# Reading an Interface Through Its Mutations: A Minibinder Against an AMP-Binding Enzyme C-Terminal Domain

The target is an AMP-binding enzyme C-terminal domain-containing protein.

Target sequence: MILSSGFNVYPREIDEVMYTHPKVLRACAVGVPDEKRGESVKLFIVLKPGATMTESEAIDYCKVRLSAYKVPKYVEFIDELPLTAIGKPDRKVLKQRELEKLKS

Starting binder, an 81-residue minibinder: SYYYRQLYYQYRYNYFQDQLDRIVQLMKEGASKEELEKEYIKVFDDLDDFTDEIANSADGRKALKPMFDLFDDVLRLIRAQ

Here is the predicted structure of the unmutated complex.
């Protein structure tokens, strides 16, 4: 659960919207620290082989499919997501990686 | 001051309502879903900037909720097209 601008945002809802996009193989939203909002949403996307997409295309797709406070502020495209033991995207690992970036 | 911040929040609410009402008017005039979505995104970007401006205070976060509700209502209409 992500707390952005005083609203509870459930990251799975964002993932499920992105799974409807024909170019998306996997998606995983996480909360990252934000000075103004408390947290903001960062969305990680793995694209299908050969597909291309920009950050603004992914965000615009969300803008017209999600309530405004749930829309990602940042999108990062990566080749693969870290997975849990049962094979689901690991939000904890992604969030920890983002927190480590802020320390440097 | 608190009083002037509340007047400012009301001004911005009315601004967003006016912009969203224009999108509903375009819908009544037969604009395509794609055109409505493009216009919605422009107003959305304005709201997103305003969220960054006022979300760091409790009275700002309180003022944002009715603005988000306006956007939700219009998005629901666009999605139903």
């Amino acid at each position: 659960m992500i707390l952005s601008s005083g609203f509870n945002v459930y990251p799975r809802e964002i993932d499920e919207v992105m799974y409807t996009h024909p170019k998306v193989l996997r998606a995983c939203a996480v909360g990252v620290p934000d000075e103004k909002r408390g947290e903001s949403v960062k969305l990680f996307i793995v694209l299908k082989p050969g597909a291309t997409m920009t950050e603004s295309e992914a965000i615009d797709y969300c803008k017209v499919r999600l309530s405004a406070y749930k829309v990602p502020k940042y999108v990062e495209f990566i080749d693969e997501l870290p997975l849990t033991a049962i094979g689901k995207p690991d939000r904890k690992v992604l969030k920890q990686r983002e927190l480590e970036k802020l320390k440097s | 001051s608190y009083y002037y911040r509340q007047l400012y929040y009301q001004y911005r609410y009315n601004y967003f309502q006016d912009q969203l009402d224009r999108i509903v008017q375009l819908m009544k005039e037969g604009a395509s879903k794609e055109e409505l979505e493009k216009e919605y995104i422009k107003v959305f970007d304005d709201l997103d900037d305003f969220t960054d401006e006022i979300a760091n205070s409790a009275d700002g976060r309180k003022a944002l909720k009715p603005m988000f509700d306006l956007f939700d209502d219009v998005l629901r209409l666009i999605r139903a097209q």

Every structure, contact and change in binding described here is a computational estimate, not a measurement.

## Trial 1: I41→H, F44→W, R61→N

The first two mutations sit on the binder's helix 2 and the third on helix 3. Together they are predicted to impair binding severely, so the starting design remains the running best. I41 lies against the target's D60, K63 and V64, and H41 touches the same three; W44 likewise keeps F44's contacts with K63, A68 and V71. N61 trades R61's contact with S5 for one with F7, and the backbone H-bond between the binder's N56 and the target's K36 disappears. One plausible inference is that the more polar H41 suits V64 less well than isoleucine.

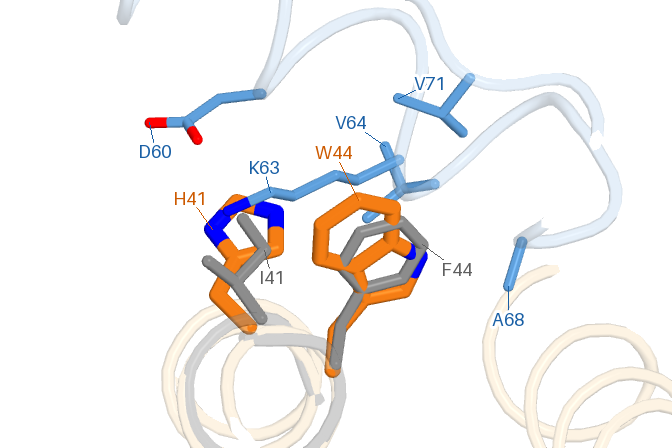
Mutations I41→H and F44→W near target residues D60, K63, V64, A68 and V71, with old side chains gray, new ones orange and the target blue. The close-ups each come from a single predicted structure, whose polar contacts are dashed; the description keeps to bonds found in a majority of the models.

## Trial 2: E37→L, A55→G, D72→E

These mutations fall on helix 2, the loop after it, and helix 3. Computed binding goes down sharply against the running best, which is kept. L37 still rests on the target's V64, as E37 does. G55 loses A55's contact with S5 and only grazes K36. D72 both touches S67 and H-bonds to it, while E72 keeps just the H-bond. Perhaps the longer glutamate fits less closely here, though the three changes cannot be separated.

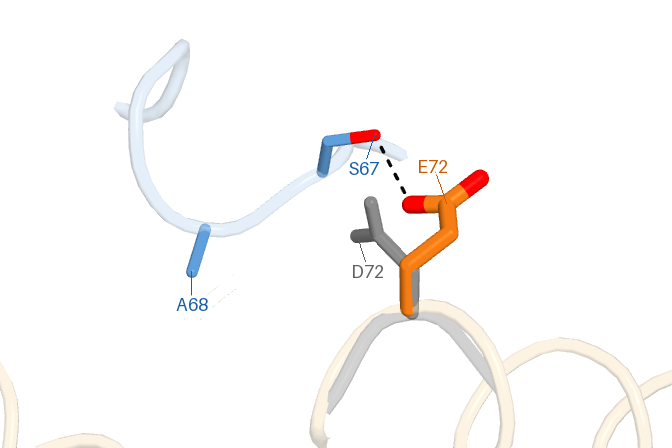
Mutation D72→E beside target residues S67 and A68.

## Trial 3: I41→N, K65→V, F68→M

One mutation is on helix 2 and two are on helix 3. The variant is predicted to bind far more weakly, and the running best stands. Before the change, I41 covers D60, K63 and V64, K65 touches F7, and F68 sits among F7, A68 and Y69. Afterwards the model offers no reliable placement for any of the three, so there are no new contacts to interpret. A reasonable inference is that polar N41 is a poor substitute for a hydrophobic side chain beside V64.

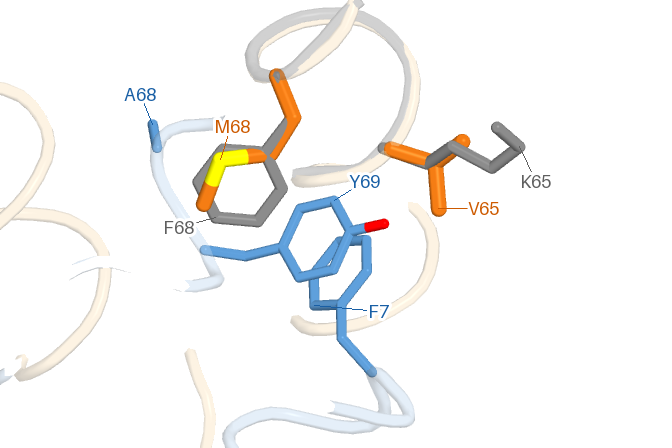
Mutations F68→M and K65→V near target residues F7, A68 and Y69.

## Trial 4: T51→I, N56→S, R61→Q

The changes run from the end of helix 2, through the loop, to the start of helix 3. This combination is predicted to improve binding, and it becomes the running best. I51 keeps T51's contact with the target's R37, and S56 keeps the backbone-to-backbone H-bond with K36. Q61 still touches S5 and now reaches G6 too. Isoleucine may help by offering more nonpolar surface than threonine, but the trial does not show which mutation matters.

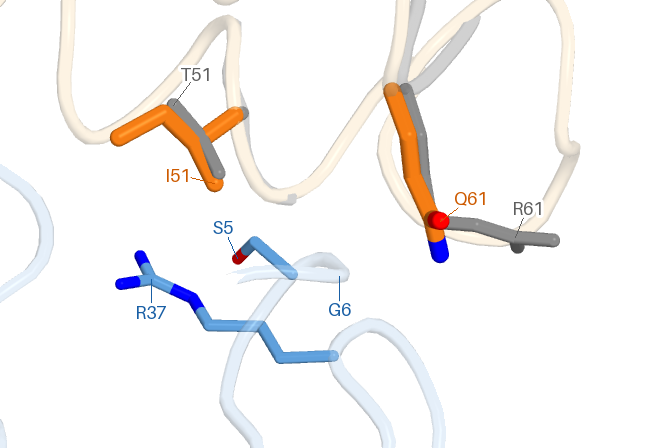
Mutations R61→Q and T51→I near target residues S5, G6 and R37.

## Trial 5: F44→M, K65→R, L75→F

F44 is on helix 2; K65 and L75 are on helix 3. Computed binding drops by a large margin, and trial 4's design is retained. M44 keeps K63 and A68 but loses V71, while R65 holds K65's place against F7. F75 spreads from V64 onto R65 and L66. Elsewhere, Q61 loses G6 and D72 keeps its H-bond to S67 but sits less closely against it. The bulk of F75 may disturb its surroundings; more contacts at one position need not mean a better interface.

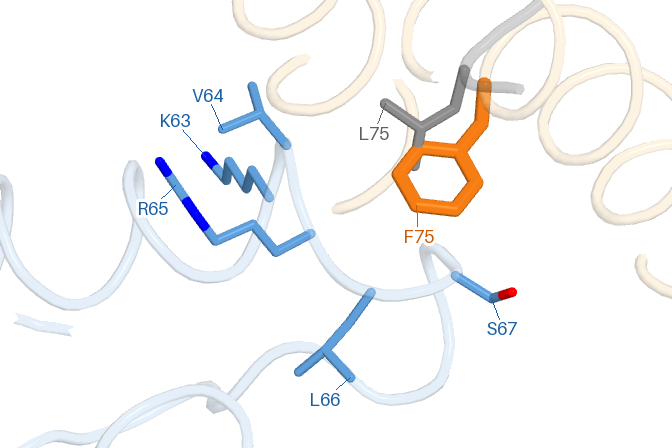
Mutation L75→F near target residues K63, V64, R65, L66 and S67.

## Trial 6: D45→R, D48→S, Q61→L

Two helix 2 aspartates and a helix 3 glutamine change here. The result is predicted to bind far more weakly than the running best, which does not change. D45 forms a salt bridge with the target's K63; D48 forms one with R37, plus an H-bond from its own backbone to R37. Q61 touches S5 and G6. The variant has no trustworthy pose, but charge suggests a reason: R45 would place a positive group near positive K63.

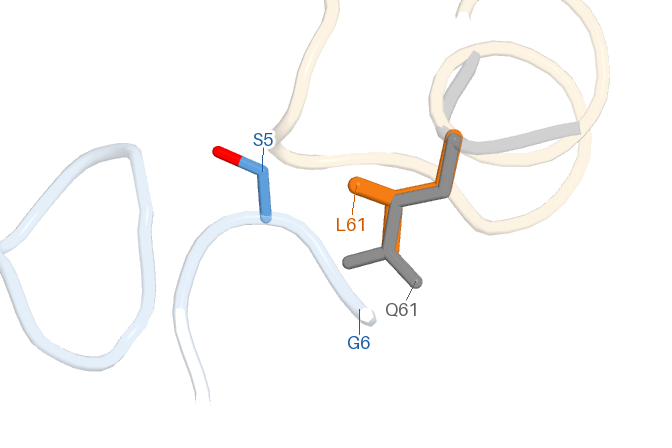
Mutation Q61→L, laid onto the earlier design's pose, near target residues S5 and G6.

## Trial 7: D45→E, D72→M, R79→A

The first mutation is on helix 2, the others on helix 3. They are predicted to impair binding severely, and the running best carries on. D45 pairs with K63, D72 H-bonds to S67, and R79's side chain H-bonds to the backbone of V64 while lying near the like-charged R65. None of the replacements is placed reliably. E45 retains the negative charge, so a likelier, though unproven, weakness is M72, whose nonpolar side chain is a poor H-bond partner for S67.

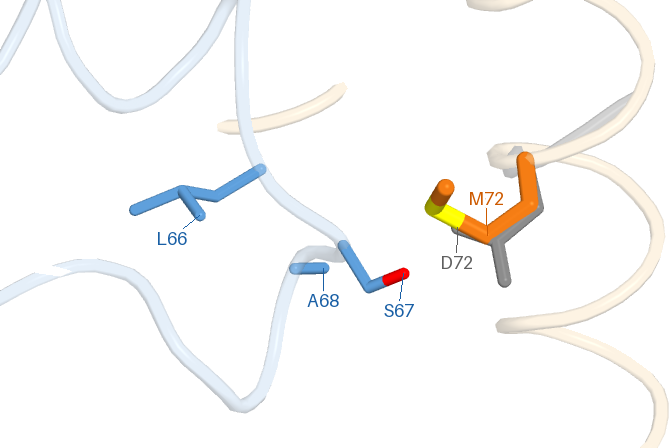
Mutation D72→M, laid onto the earlier design's pose, near target residues L66, S67 and A68.

## Trial 8: F44→Q, D52→W, A55→D

Two mutations lie on helix 2 and one in the following loop. Computed binding goes down sharply, leaving the running best in place. Q44 keeps K63 and A68, adding a side-chain H-bond to K63's backbone, but loses V71. D52 makes salt bridges with R37 and K73, despite lying near the like-charged D34; W52 instead touches K73 and H-bonds to K36 through its own backbone. D55 loses S5, and the H-bond between S56 and K36 goes as well. A likely cost is the negative charge missing at position 52.

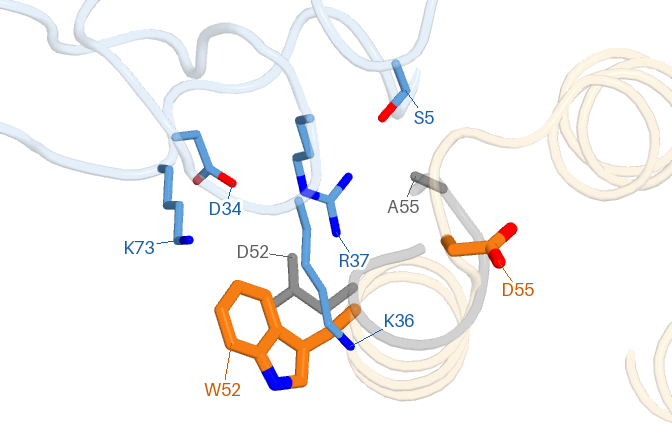
Mutations D52→W and A55→D near target residues S5, D34, K36, R37 and K73.

## Trial 9: L47→M, D48→Q, D52→E

All three mutations are on helix 2. The trio is predicted to bind far more weakly, so it is set aside. L47 has only a marginal contact with A68, and M47 has none that lasts. Q48 replaces the salt bridge to R37 with an H-bond, and its side chain also H-bonds to A68's backbone. E52 preserves D52's contacts, including both salt bridges. The loss of charge at position 48 may matter, since H-bonds do not fully replace a salt bridge.

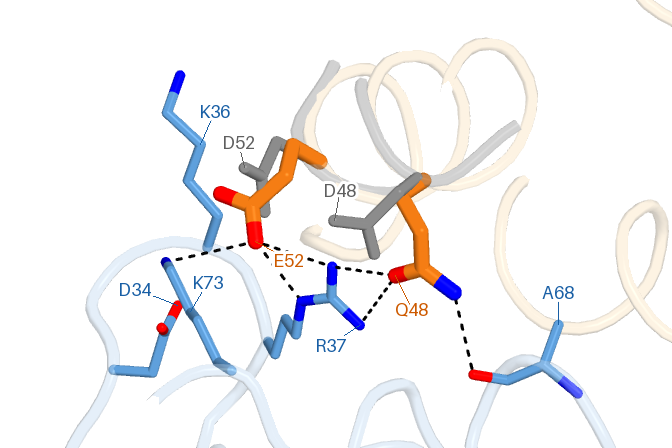
Mutations D52→E and D48→Q near target residues D34, K36, R37, A68 and K73.

## Trial 10: E37→L, F68→L, L75→F

Here one helix 2 residue and two helix 3 residues change. Computed binding falls steeply relative to the running best, which is unchanged. E37 and L75 both lie against V64, and F68 sits among F7, A68 and Y69. No dependable pose emerges for the replacements. One inference is that L68, though hydrophobic, lacks the aromatic ring that F68 presents to F7 and Y69.

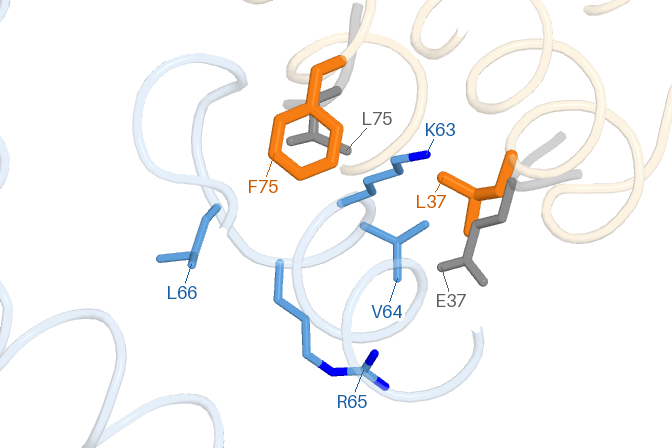
Mutations L75→F and E37→L near target residues K63, V64, R65 and L66.

## Trial 11: R22→K, D73→N, R79→Q

R22 is on helix 1; D73 and R79 are on helix 3. This set is predicted to bind more tightly, and it replaces trial 4's design as the running best. Positions 22 and 73 have no steady contact with the target before or after. Q79 keeps the side-chain H-bond to V64's backbone and no longer puts a positive charge near R65. Relief of that repulsion is a sensible explanation, though the other two mutations may contribute.

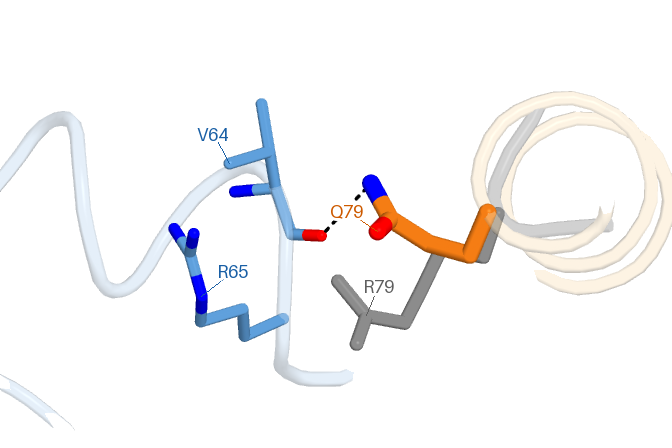
Mutation R79→Q near target residues V64 and R65.

## Trial 12: Q19→E, F44→V, D69→E

These mutations are on helices 1, 2 and 3 respectively. Computed binding stays about the same, so the running best is kept. Positions 19 and 69 have no steady contact with the target in either design. V44 still touches K63 but gives up F44's contacts with A68 and V71. The contacts alone do not explain why that loss has no net cost; valine does at least keep the position hydrophobic.

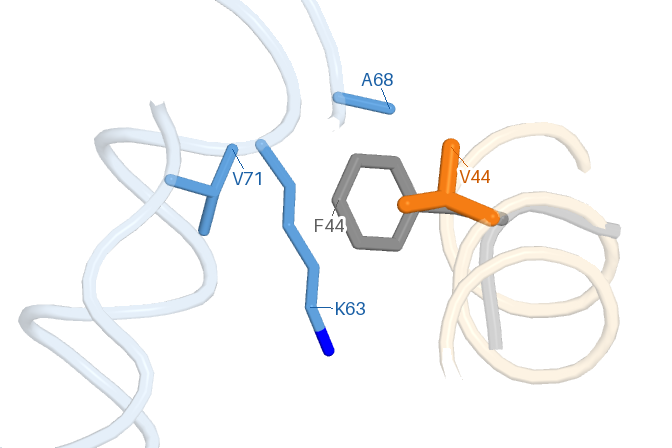
Mutation F44→V near target residues K63, A68 and V71.

## Trial 13: D48→W, D52→Y, D72→S

Three aspartates are replaced, two on helix 2 and one on helix 3. The variant is predicted to impair binding severely, and trial 11's design stays in front. In the running best, D48 and D52 form salt bridges with R37, and D72 H-bonds to S67. In the variant the whole binder shifts, and none of the three new residues holds a steady contact; A55 loses S5 and Q61 loses G6. Removing both negative charges beside R37 probably weakens the hold on this site.

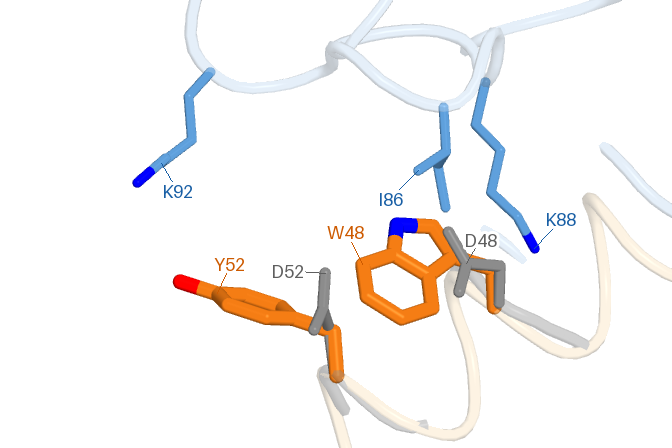
Mutations D48→W and D52→Y in the shifted pose, with the old binder laid on, near target residues I86, K88 and K92.

## Trial 14: E34→A, F44→V, D45→N

All three mutations are on helix 2. There is no clear change in predicted binding, and the running best is not replaced. Position 34 has no steady target contact either way. V44 again keeps K63 while losing A68 and V71. N45 exchanges D45's salt bridge with K63 for an H-bond. Being neutral and polar, asparagine can still interact with lysine without repelling it, which may be why the swap is tolerated.

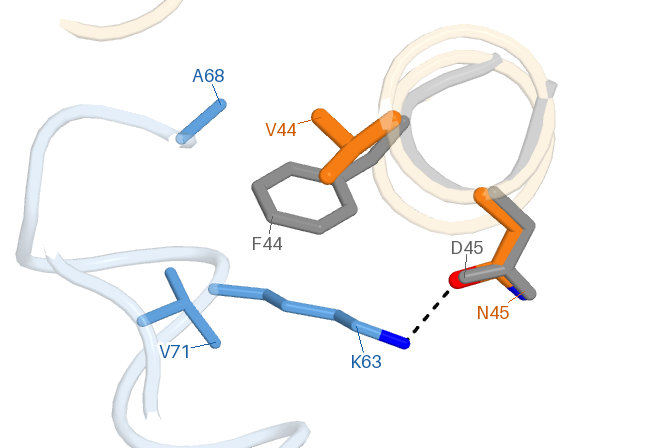
Mutations F44→V and D45→N near target residues K63, A68 and V71.

## Trial 15: Y40→K, A55→E, L75→I

The mutations are on helix 2, in the loop and on helix 3. Computed binding goes down by a wide margin, and the running best holds. Y40 has only slight contact with K63 and V64; K40's side chain gains an H-bond to K63's backbone. E55 leaves S5 for a faint contact with K36, and I75 moves from V64 to R65. Q61 gains F7, but S56 loses its H-bond to K36. The larger, charged E55 may fit poorly where small A55 meets S5.

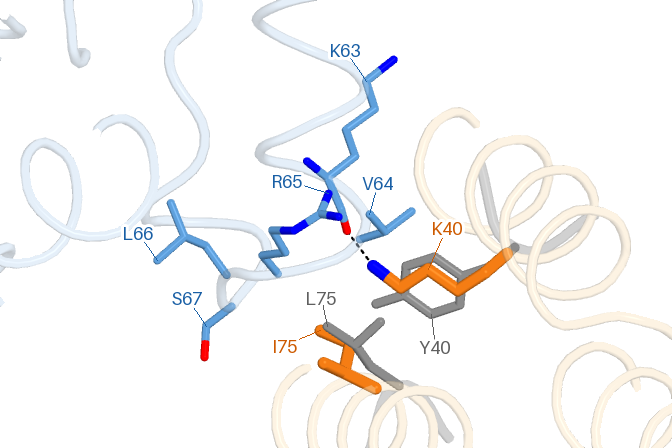
Mutations L75→I and Y40→K near target residues K63, V64, R65, L66 and S67.

## Trial 16: I51→Y, D52→W, A55→Q

Two neighbors on helix 2 and one loop residue change. Together they are predicted to bind far more weakly, so none is carried forward. Y51 leaves R37 for S5 and Y69. W52 touches K36, R37 and K73 but cannot form D52's salt bridge with R37. Q55 keeps S5 and adds an H-bond to it, while the backbone H-bonds from D48 to R37 and between S56 and K36 are lost. As in trial 8, tryptophan's lack of negative charge is a plausible problem.

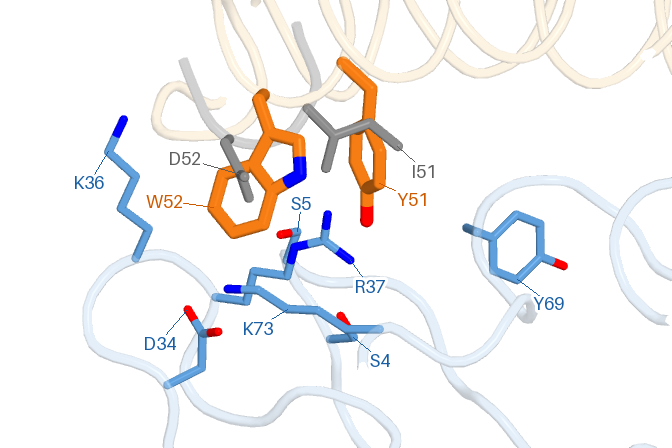
Mutations I51→Y and D52→W near target residues S4, S5, D34, K36, R37, Y69 and K73.

## Trial 17: E37→F, I41→Y, L47→M

All three mutations lie on helix 2. Computed binding goes down, less drastically than in many trials, and the running best remains. F37 stays against V64. Y41 gives up D60 and V64, keeps K63, adds A68 and H-bonds to K63's backbone. M47 loses L47's marginal contact with A68. Nearby, F44 swaps K63 and V71 for Y69, and D45 loses its salt bridge with K63. The larger Y41 may push these neighbors out of place.

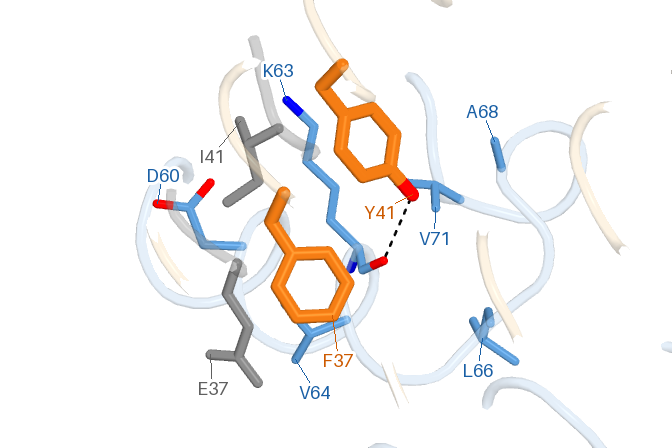
Mutations I41→Y and E37→F near target residues D60, K63, V64, L66, A68 and V71.

## Trial 18: D45→P, D48→K, A55→M

Two helix 2 aspartates and the loop alanine are replaced. The variant is predicted to impair binding severely, and the running best is retained. D45 pairs with K63, D48 with R37, and A55 rests against S5; the model gives no reliable position for their replacements. The simplest inference is electrostatic: K48 would set a positive charge against R37, where D48 supplies a negative one.

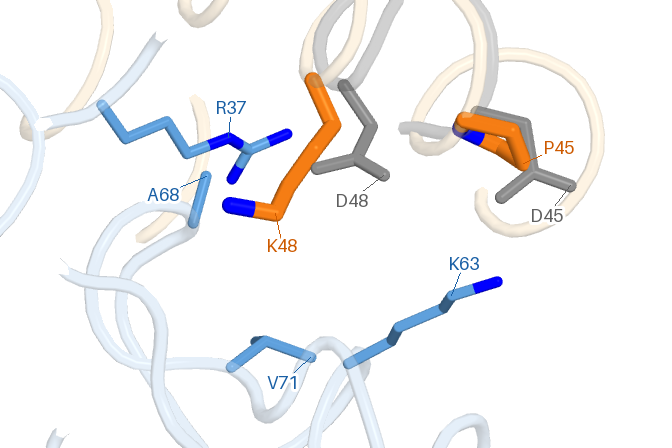
Mutations D48→K and D45→P, laid onto the earlier design's pose, near target residues R37, K63, A68 and V71.

## The overall best design

The overall best is trial 11's design, which carries R22→K, T51→I, N56→S, R61→Q, D73→N and R79→Q. It is predicted to bind far more tightly than the starting design.

Final binder: SYYYRQLYYQYRYNYFQDQLDKIVQLMKEGASKEELEKEYIKVFDDLDDFIDEIASSADGQKALKPMFDLFDNVLRLIQAQ

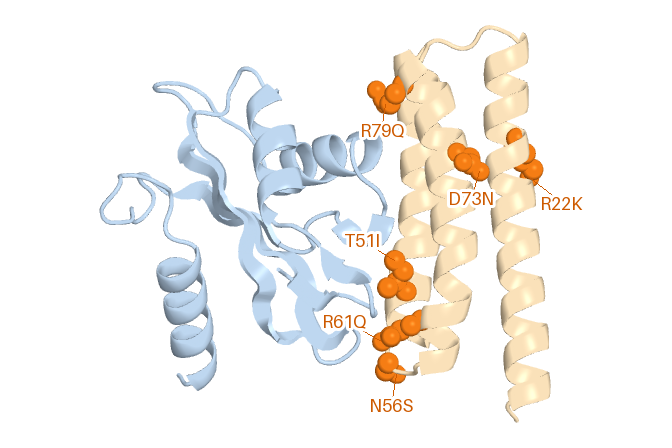
The whole final complex, with the target pale blue, the binder pale orange and the side chains that differ from the start shown as orange spheres.

## What this target wants from a binder

Mutations always came in threes, so these lessons are what the predictions favor, not proof about single residues.

Facing the target's R37, the predictions favor aspartate at 48 and 52. Every set that changes either fares far worse, even the one where E52 keeps the charge and contacts. At 45, beside K63, aspartate works and asparagine appears tolerable; avoid a positive charge at 45 or 48.

Around V64, keep isoleucine at 41 and leucine at 75, since every set altering them loses predicted binding. Position 44 wants a hydrophobic side chain, with phenylalanine or valine acceptable. F68 suits the aromatic pair F7 and Y69, and neither methionine nor leucine appears in a successful set.

Near S5, the small A55 is the safest choice. D72 is favored beside S67. Glutamine at 61 and 79 belongs to the improved designs, and at 79 it avoids placing a positive charge near R65. Above all, a new contact is not enough: several variants gain one and are still predicted to bind far more weakly.